Scientist: A loop phenylalanine on our target, a hydrogenase maturation protease from Lysinibacillus, meets both the first and second helices of a 91-residue minibinder.

The target sequence is: MEKVIVLGIGNRLMMDDGIGIYLVEEMMRDASAQNIQYIIGESDIDYCIQQIENATFVIIIDCTITGGQPGEITIHSLDYLVVSRSFDFSVHNLHLFQVLYQLRNQIKGYLIGIEPYKISFNFGLSKVIENKRNEIEKNVKEVIQQLINIA

The binder starts as: MRELDREDYEFMFRLASIVAEIVKRRIEDPEEKKEVLKKAAEILAELYEERGDQRERVEAFVRKLFEDFSPEEILGIDVSSVEELFELVEQ

Co-folded model of the target and the binder:
């Protein structure tokens, strides 16, 4: 039985950039799936790499800026993400995505991105994203299950 | 309101990332973590609006953070040396 890692990354000091962390924390508390390991990576990229380097399937939850509506969810295969260079949304996470690309023959990877309302020096989510938090969590859980079913 | 150039924003964002990383590694109590992170974010927001070079911002950040927290609570962050924190942000 392969273990799926769901990794929350971001920065709690940067408002909606923390959404991936908070969602994984919530899913961790409600976890009933026996084959999913939830990891809180935050912005500690070396720790994230240590946690995933022996995995076979990784799903990253992160804040992404794609021009969509606040709280909008997008799904990206990490194989195409690094090659296409279509994301300039997070400079601090590029190293993690490059490592996953280098390990792509061993680790299958996806990014679930959540569109922010605002990124600013502030602890905690914007009111806009906080008000959508339960809906976003429900939708992210559905996407995770969908991705696991097609792996 | 002053617009900072991209380089200043990226430096302050890296500073925030390193501070969040240190707090994650050194502080286990969830409520203590929240209090430190809240104060850190307030200081970063203030410093982002101020005029000054990047080293001066790190110096001010360290000074202001320790006004509210004991050195023992944060000693594992290694903020006793402004130069060490500045070097981490520049990497």
């Amino acid at each position: 039985m392969e273990k799926v890692i769901v990794l929350g990354i971001g920065n709690r000091l940067m408002m909606d950039d923390g959404i991936g962390i908070y969602l994984v924390e919530e899913m961790m508390r409600d976890a009933s799936a026996q084959n999913i390991q939830y990891i809180i990576g935050e912005s500690d990229i070396d720790y994230c790499i240590q946690q995933i380097e022996n995995a076979t399937f990784v799903i990253i939850i992160d804040c992404t800026i794609t021009g969509g509506q606040p709280g909008e969810i997008t799904i990206h295969s990490l194989d195409y993400l690094v090659v296409s260079r279509s994301f300039d949304f997070s400079v601090h996470n590029l190293h993690l995505f490059q490592v996953l690309y280098q390990l792509r023959n061993q680790i299958k990877g996806y990014l679930i991105g959540i569109e922010p309302y605002k990124i600013s020096f502030n602890f905690g989510l914007s009111k806009v994203i906080e008000n959508k938090r339960n809906e976003i969590e429900k939708n992210v859980k559905e996407v995770i299950q969908q991705l696991i079913n097609i792996a | 309101m002053r617009e900072l150039d991209r380089e200043d924003y990226e430096f302050m964002f890296r500073l925030a990332s390193i501070v969040a990383e240190i707090v994650k590694r050194r502080i286990e109590d969830p409520e203590e973590k929240k209090e430190v992170l809240k104060k850190a974010a307030e200081i970063l927001a203030e410093l982002y609006e101020e005029r000054g070079d990047q080293r001066e911002r790190v110096e001010a950040f360290v000074r202001k953070l320790f006004e509210d927290f004991s050195p023992e609570e944060i000693l594992g962050i290694d903020v006793s040396s402004v130069e060490e924190l500045f070097e981490l942000v520049e990497q």

Colleague: That is target F121, which lies against binder M12, L44 and Y48. The binder's first helix also runs past target N11, L13 and M14, and its second covers target F123. All the structures and binding effects we discuss are predictions, not measurements. Each trial is compared with the baseline, the best design so far.

Scientist: Would E10A in the binder likely compromise its hold on the target?

Colleague: Unlikely; the predicted hold stays about the same. Neither glutamate nor alanine makes steady target contact from this first-helix position, and the starting design remains the baseline.

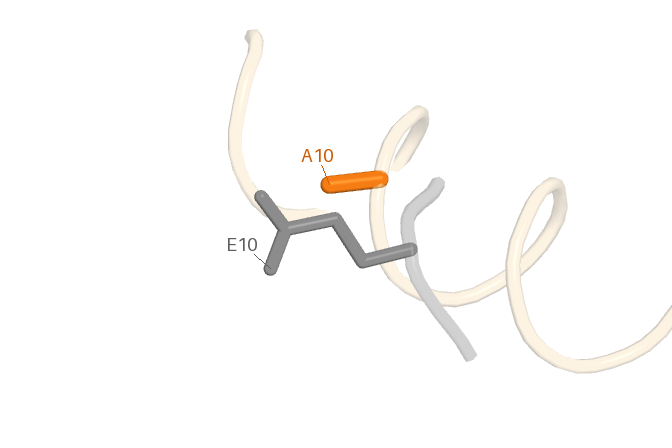
E10A has no target residue near enough to draw; close-ups show old side chains in gray, new ones in orange and target residues in blue. Throughout, dashed lines are the polar contacts of just the one model drawn; some don't hold up in repeat predictions, and the text doesn't count them.

Scientist: Does K24E with D53E strengthen or weaken the complex?

Colleague: Neither, in the prediction. On the first helix, K24 rests against target G41, E42 and Y47. Glutamate forms a salt bridge with target R12 but sits near the negative E42, so attraction and repulsion may cancel. Binder loop position 53 makes no steady contact. Neither substitution is kept.

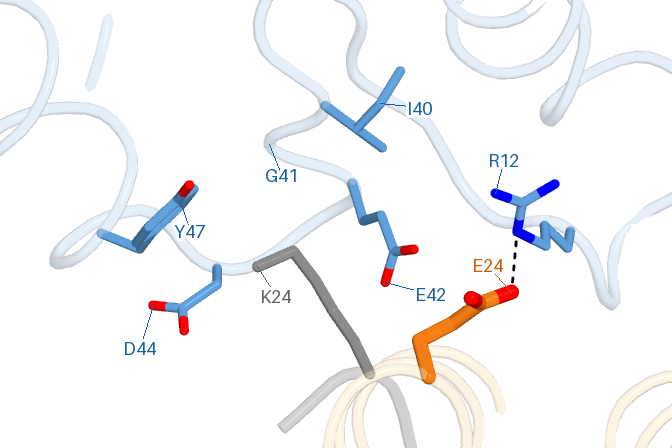
K24E is shown with target R12, G41, E42, D44 and Y47.

Scientist: Is binding impaired by A16I?

Colleague: Yes, predicted binding is severely impaired. A16, on the first helix, nestles against target L13 and M14, and with isoleucine the binder cannot be placed reliably. A space that suits a methyl group probably cannot take a larger, branched side chain. Alanine stays.

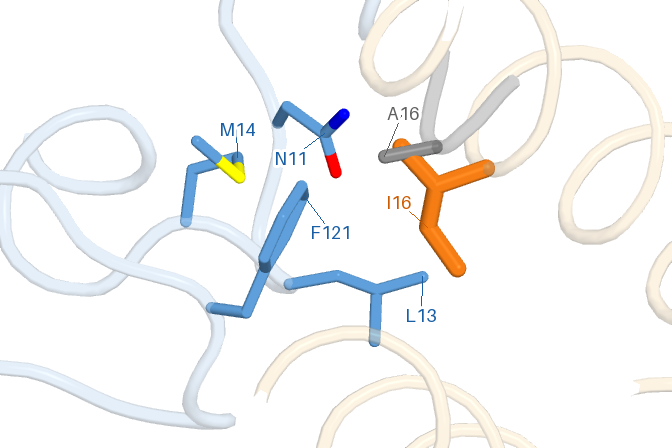
A16I is shown with target N11, L13, M14 and F121.

Scientist: Would S17D with I74L loosen the hold?

Colleague: Unlikely; the hold is predicted to tighten, and both enter the baseline. On the first helix, S17 has a hydrogen bond to target N11 and a backbone hydrogen bond with target S43. Aspartate bonds to target N11 and H92 while touching S43. Binder A16 gains a backbone bond to N11, and binder Y9 and F13 reach target F89 and I119, respectively, although binder A20, E21 and K24 lose contacts. The carboxylate plausibly suits this cluster of hydrogen-bond donors. Position 74, on the fourth helix, has no steady contact, but this trial cannot separate the substitutions.

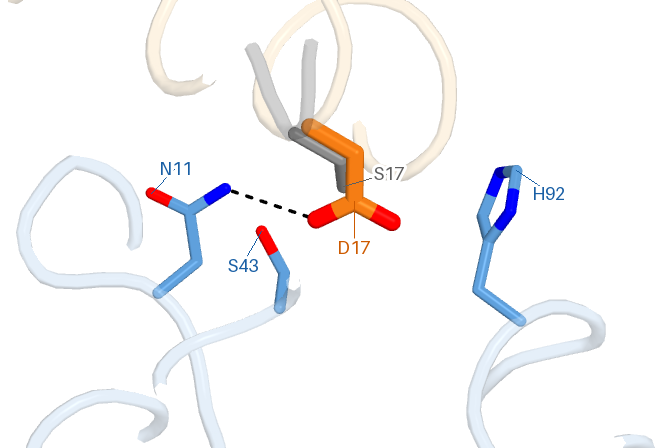
S17D is shown with target N11, S43 and H92.

Scientist: Do A16S and L44Y strengthen or weaken the complex?

Colleague: They weaken the modelled complex greatly and are dropped. Binder A16 sits against target L13 and M14, and second-helix L44 against target F121; afterward, no dependable arrangement emerges. Serine brings a hydroxyl into a greasy spot and tyrosine adds bulk, so either could be responsible.

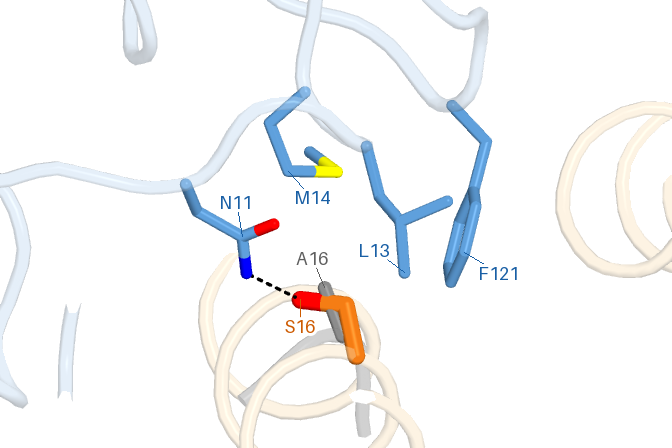
A16S is shown with target N11, L13, M14 and F121.

Scientist: Is binding impaired by K33R, S80D and E83D together?

Colleague: Not at all; predicted binding is enhanced, and all three are carried forward. Position 33 on the second helix and positions 80 and 83 on the fifth have no steady target contact before or after. Binder Y9 and D17 even lose packing against target F89 and S43, respectively, so the contacts don't explain the gain.

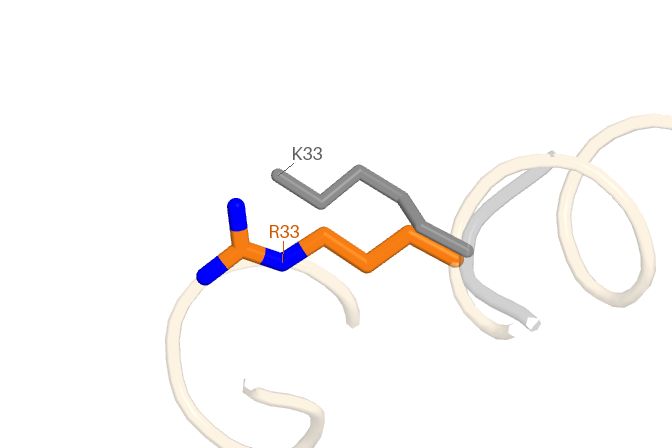
K33R is shown with no target residue close enough to draw.

Scientist: Would Y9F with K34E compromise the hold?

Colleague: Probably not; the computed hold hardly changes. On the first helix, Y9 only grazes target I119, whereas phenylalanine settles against target M14, I119 and F121. However, binder M12, F13 and A45 lose contacts with that same patch, perhaps offsetting the gain. Second-helix position 34 touches target F123 with either charge. The baseline stands.

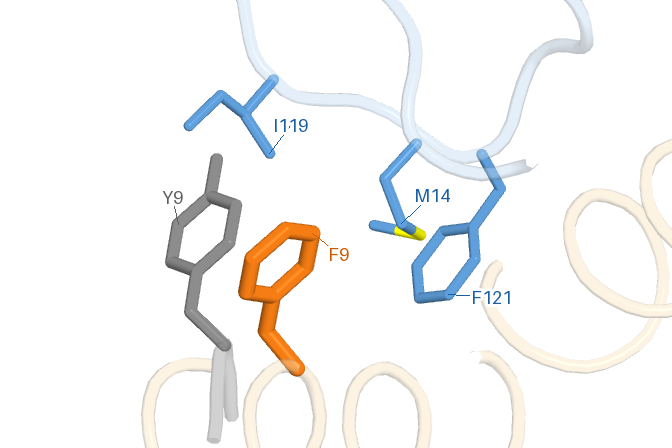
Y9F is shown with target M14, I119 and F121.

Scientist: On this baseline, does E10A strengthen or weaken the complex?

Colleague: It is predicted to do neither, and is not kept. Binder E10 now brushes target V91, while alanine has no lasting contact. So marginal a touch seems to contribute little.

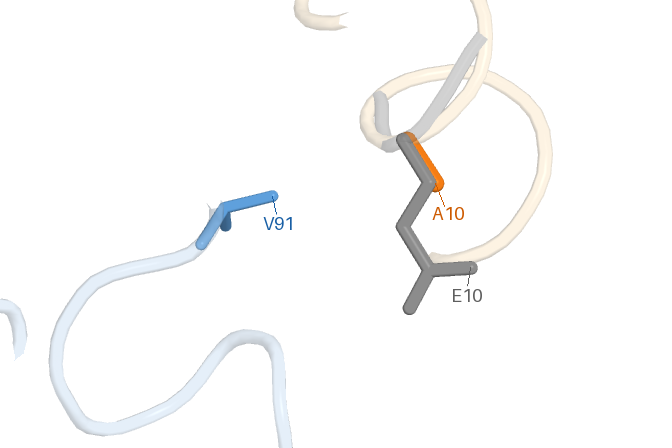
E10A is shown with target V91.

Scientist: Is binding impaired by M12L with F13R?

Colleague: No, it is expected to be preserved. Both sit on the first helix. Leucine retains methionine's contact with target F121 but loses target M14. Binder F13 lies against target M14, D17, H92 and I119; arginine keeps M14 and forms a salt bridge with the target's D17. That bridge, or binder Y9 newly meeting target M14 and F121, may compensate for the lost packing. The baseline is unchanged.

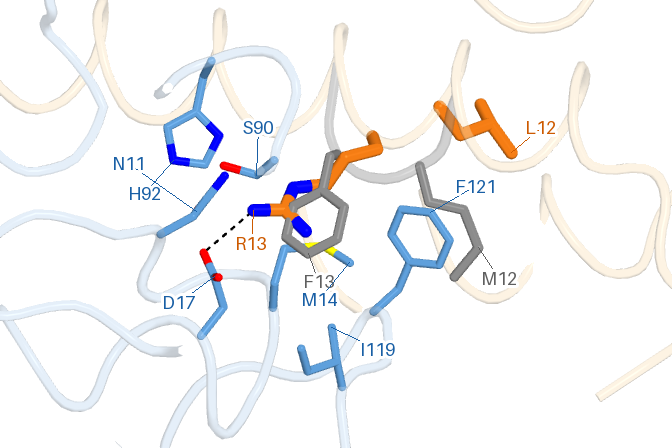
F13R and M12L are shown with target M14, D17, H92, I119 and F121.

Scientist: Would M12V likely compromise the hold?

Colleague: Yes, the predicted hold loosens, so methionine stays. Valine still touches target M14 and F121, so the partners alone don't explain it. Its short, branched side chain may fill the space between them less well than flexible methionine.

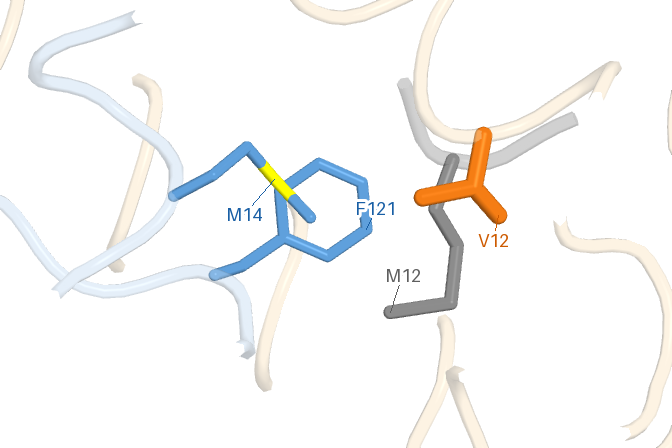
M12V is shown with target M14 and F121.

Scientist: Does the binder reversion D17S strengthen or weaken the complex?

Colleague: It weakens the predicted complex sharply. Aspartate here hydrogen-bonds to target N11 and S43, while serine keeps only N11. Binder A16 also loses its backbone bond to N11, and binder E21 comes near the like-charged target D44. This isolates the aspartate's value, and suggests it helps seat the surrounding helix. It stays.

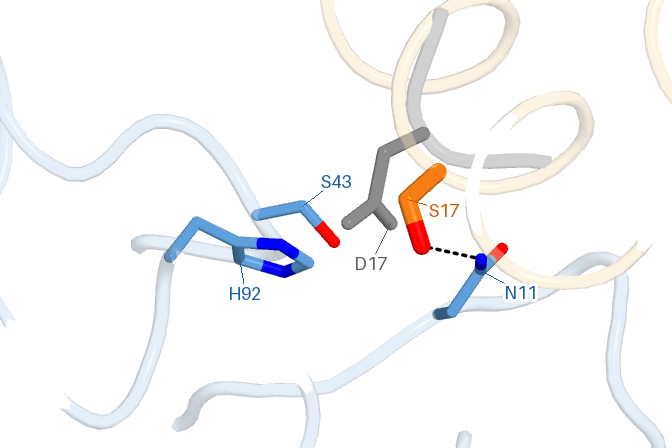
D17S is shown with target N11, S43 and H92.

Scientist: Is binding impaired by M12F with A16N?

Colleague: Yes, heavily, according to the prediction, and both are discarded. In the baseline, M12 touches target M14 and F121, and A16 fits against target L13 and M14. The variant has no trustworthy placement to inspect. Both side chains grow, making crowding plausible, but neither can be blamed alone.

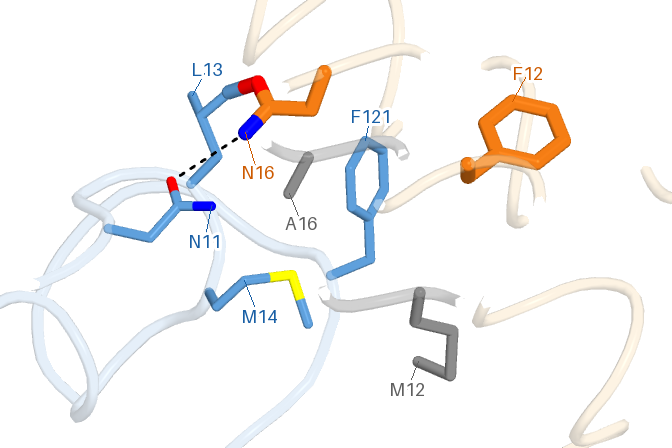
A16N and M12F are shown with target N11, L13, M14 and F121.

Scientist: Would L37Q loosen the binder's grip?

Colleague: Yes, the modelled grip weakens, and leucine is retained. Either side chain reaches from the second helix to target L13 and F123, but glutamine's polar amide probably suits those hydrophobic partners poorly. Binder F13 also loses target H92, and binder A45 loses target F121.

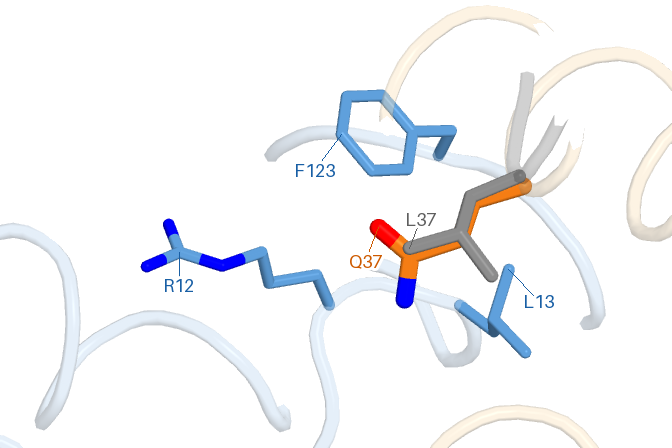
L37Q is shown with target R12, L13 and F123.

Scientist: Do D5T and F13Y strengthen or weaken the complex?

Colleague: Neither, as computed, so the baseline stands. Like phenylalanine, tyrosine touches target M14, D17 and I119. It trades target H92 for F89 and adds a hydrogen bond to target D17, which may only repay the cost of taking those polar groups out of water. Binder loop position 5 has no steady contact either way.

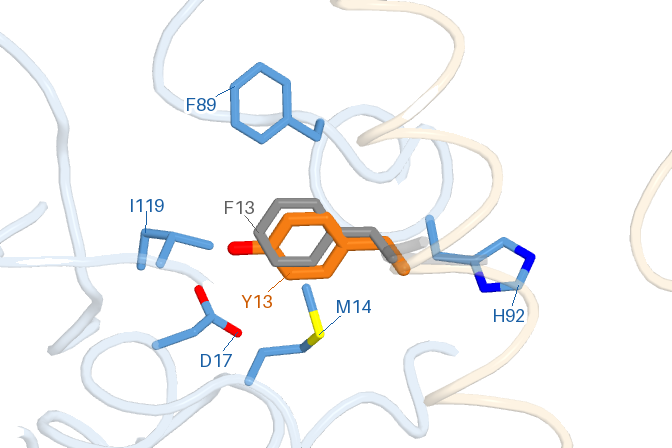
F13Y is shown with target M14, D17, F89, H92 and I119.

Scientist: Is binding impaired by K34R and K38R?

Colleague: No, predicted binding is preserved, though neither is adopted. Both second-helix positions lean on target F123 before and after. Lysine and arginine each have a long hydrocarbon stretch, which probably serves that ring similarly.

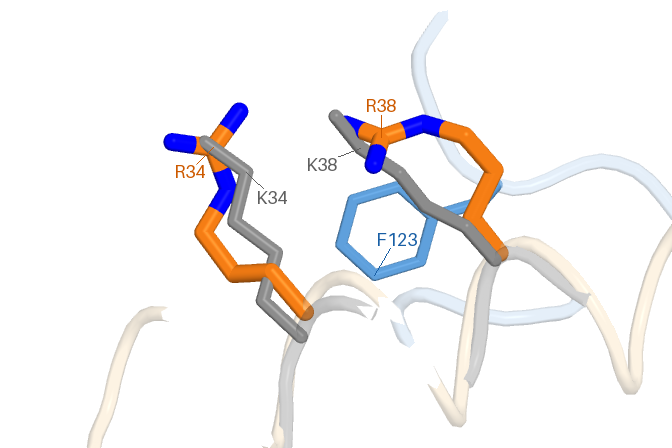
K34R and K38R are shown with target F123.

Scientist: Would R57E likely compromise the hold?

Colleague: Unlikely; the hold is expected to tighten, making this the new baseline. Neither residue at this third-helix position contacts the target steadily. Elsewhere, binder L15 gains target F121 as binder A45 loses it, and binder F13 loses target H92. The charge reversal may act indirectly, but the contacts give no clear reason.

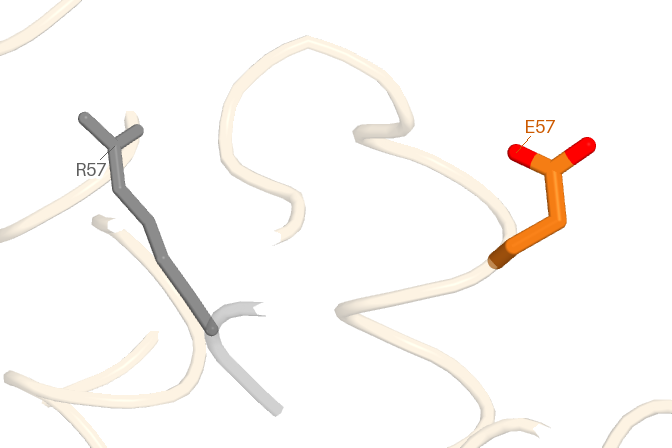
R57E is shown with the old binder laid onto the new pose and no target residue near enough to draw.

Scientist: Does M12L alone strengthen or weaken the complex?

Colleague: It weakens the modelled complex and is not kept. Leucine touches target M14 and F121 as methionine does, and binder K24 even gains a salt bridge with target E42, so a subtler mismatch of shape may be involved. The earlier neutral result included F13R and used a different baseline, either of which could have masked a cost.

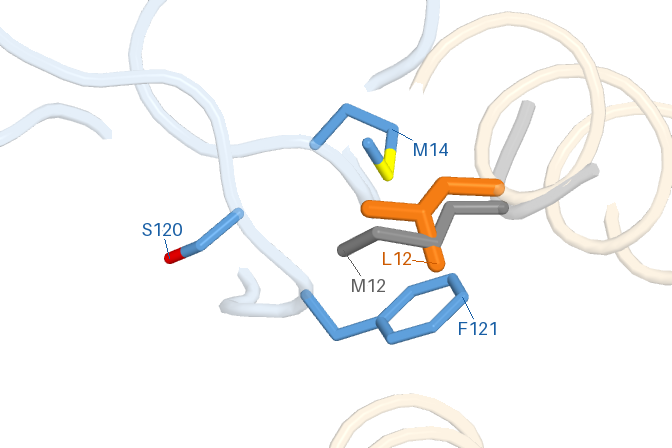
M12L is shown with target M14, S120 and F121.

Scientist: Is binding impaired by D17S, I22K and Q54R together?

Colleague: Yes, predicted binding is impaired, and the baseline stays. Binder D17 hydrogen-bonds to target N11, S43 and S90, whereas serine keeps only S43. Binder F13 loses target D17 and I119, and binder K24 loses a salt bridge with target D44, though binder L4, R6 and Y9 gain contacts. First-helix position 22 and loop position 54 make no steady contact. Losing aspartate is the likeliest cause, given D17S alone, but the others may contribute.

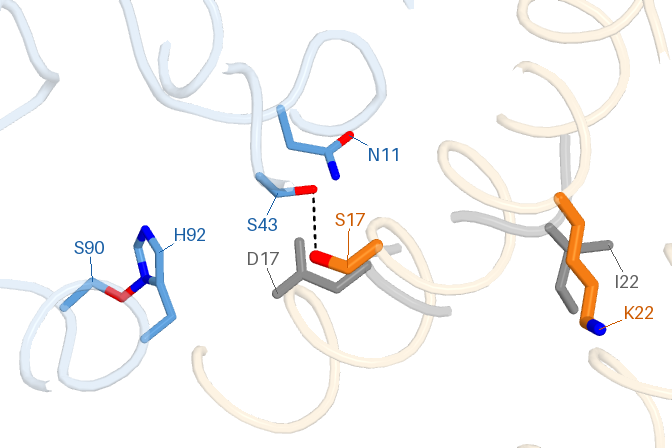
D17S and I22K are shown with target N11, S43, S90 and H92.

Scientist: Which design comes out best overall?

Colleague: The one carrying S17D, K33R, R57E, I74L, S80D and E83D. It is predicted to bind far better than the start, with a confidently modelled interface.

Its sequence is: MRELDREDYEFMFRLADIVAEIVKRRIEDPEERKEVLKKAAEILAELYEERGDQREEVEAFVRKLFEDFSPEELLGIDVDSVDELFELVEQ

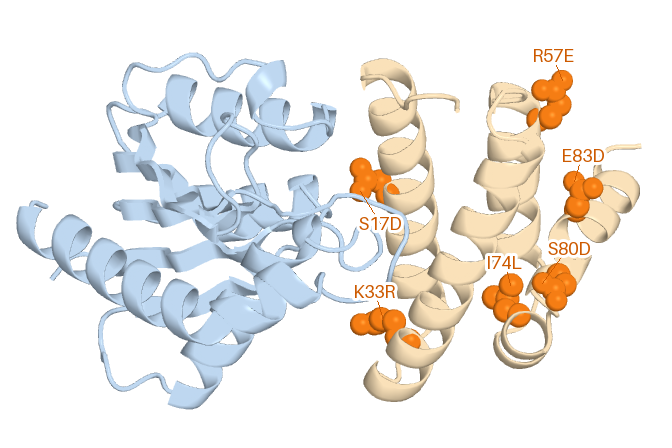
The final complex shows the target in pale blue and the binder in pale orange, with side chains that differ from the start as orange spheres.

Scientist: So what does this target want from a binder?

Colleague: On the binder's first helix, the predictions favor aspartate at 17, hydrogen-bonding to target N11, S43 and S90, beside a small alanine at 16 against target L13 and M14. They favor methionine at 12, spanning target M14 and F121. Binder L15, L44 and Y48 also surround F121, while a hydrophobic leucine at 37 suits target L13 and F123.

Binder positions 9, 13, 24, 34 and 38 look more tolerant, though new contacts there bring no clear predicted gain in the combinations tried. Substitutions outside the interface, such as R57E, can help for less obvious reasons. The predictions argue against returning 17 to serine, swapping methionine 12 alone for valine or leucine, putting polar glutamine at 37, or placing anything larger than alanine at 16.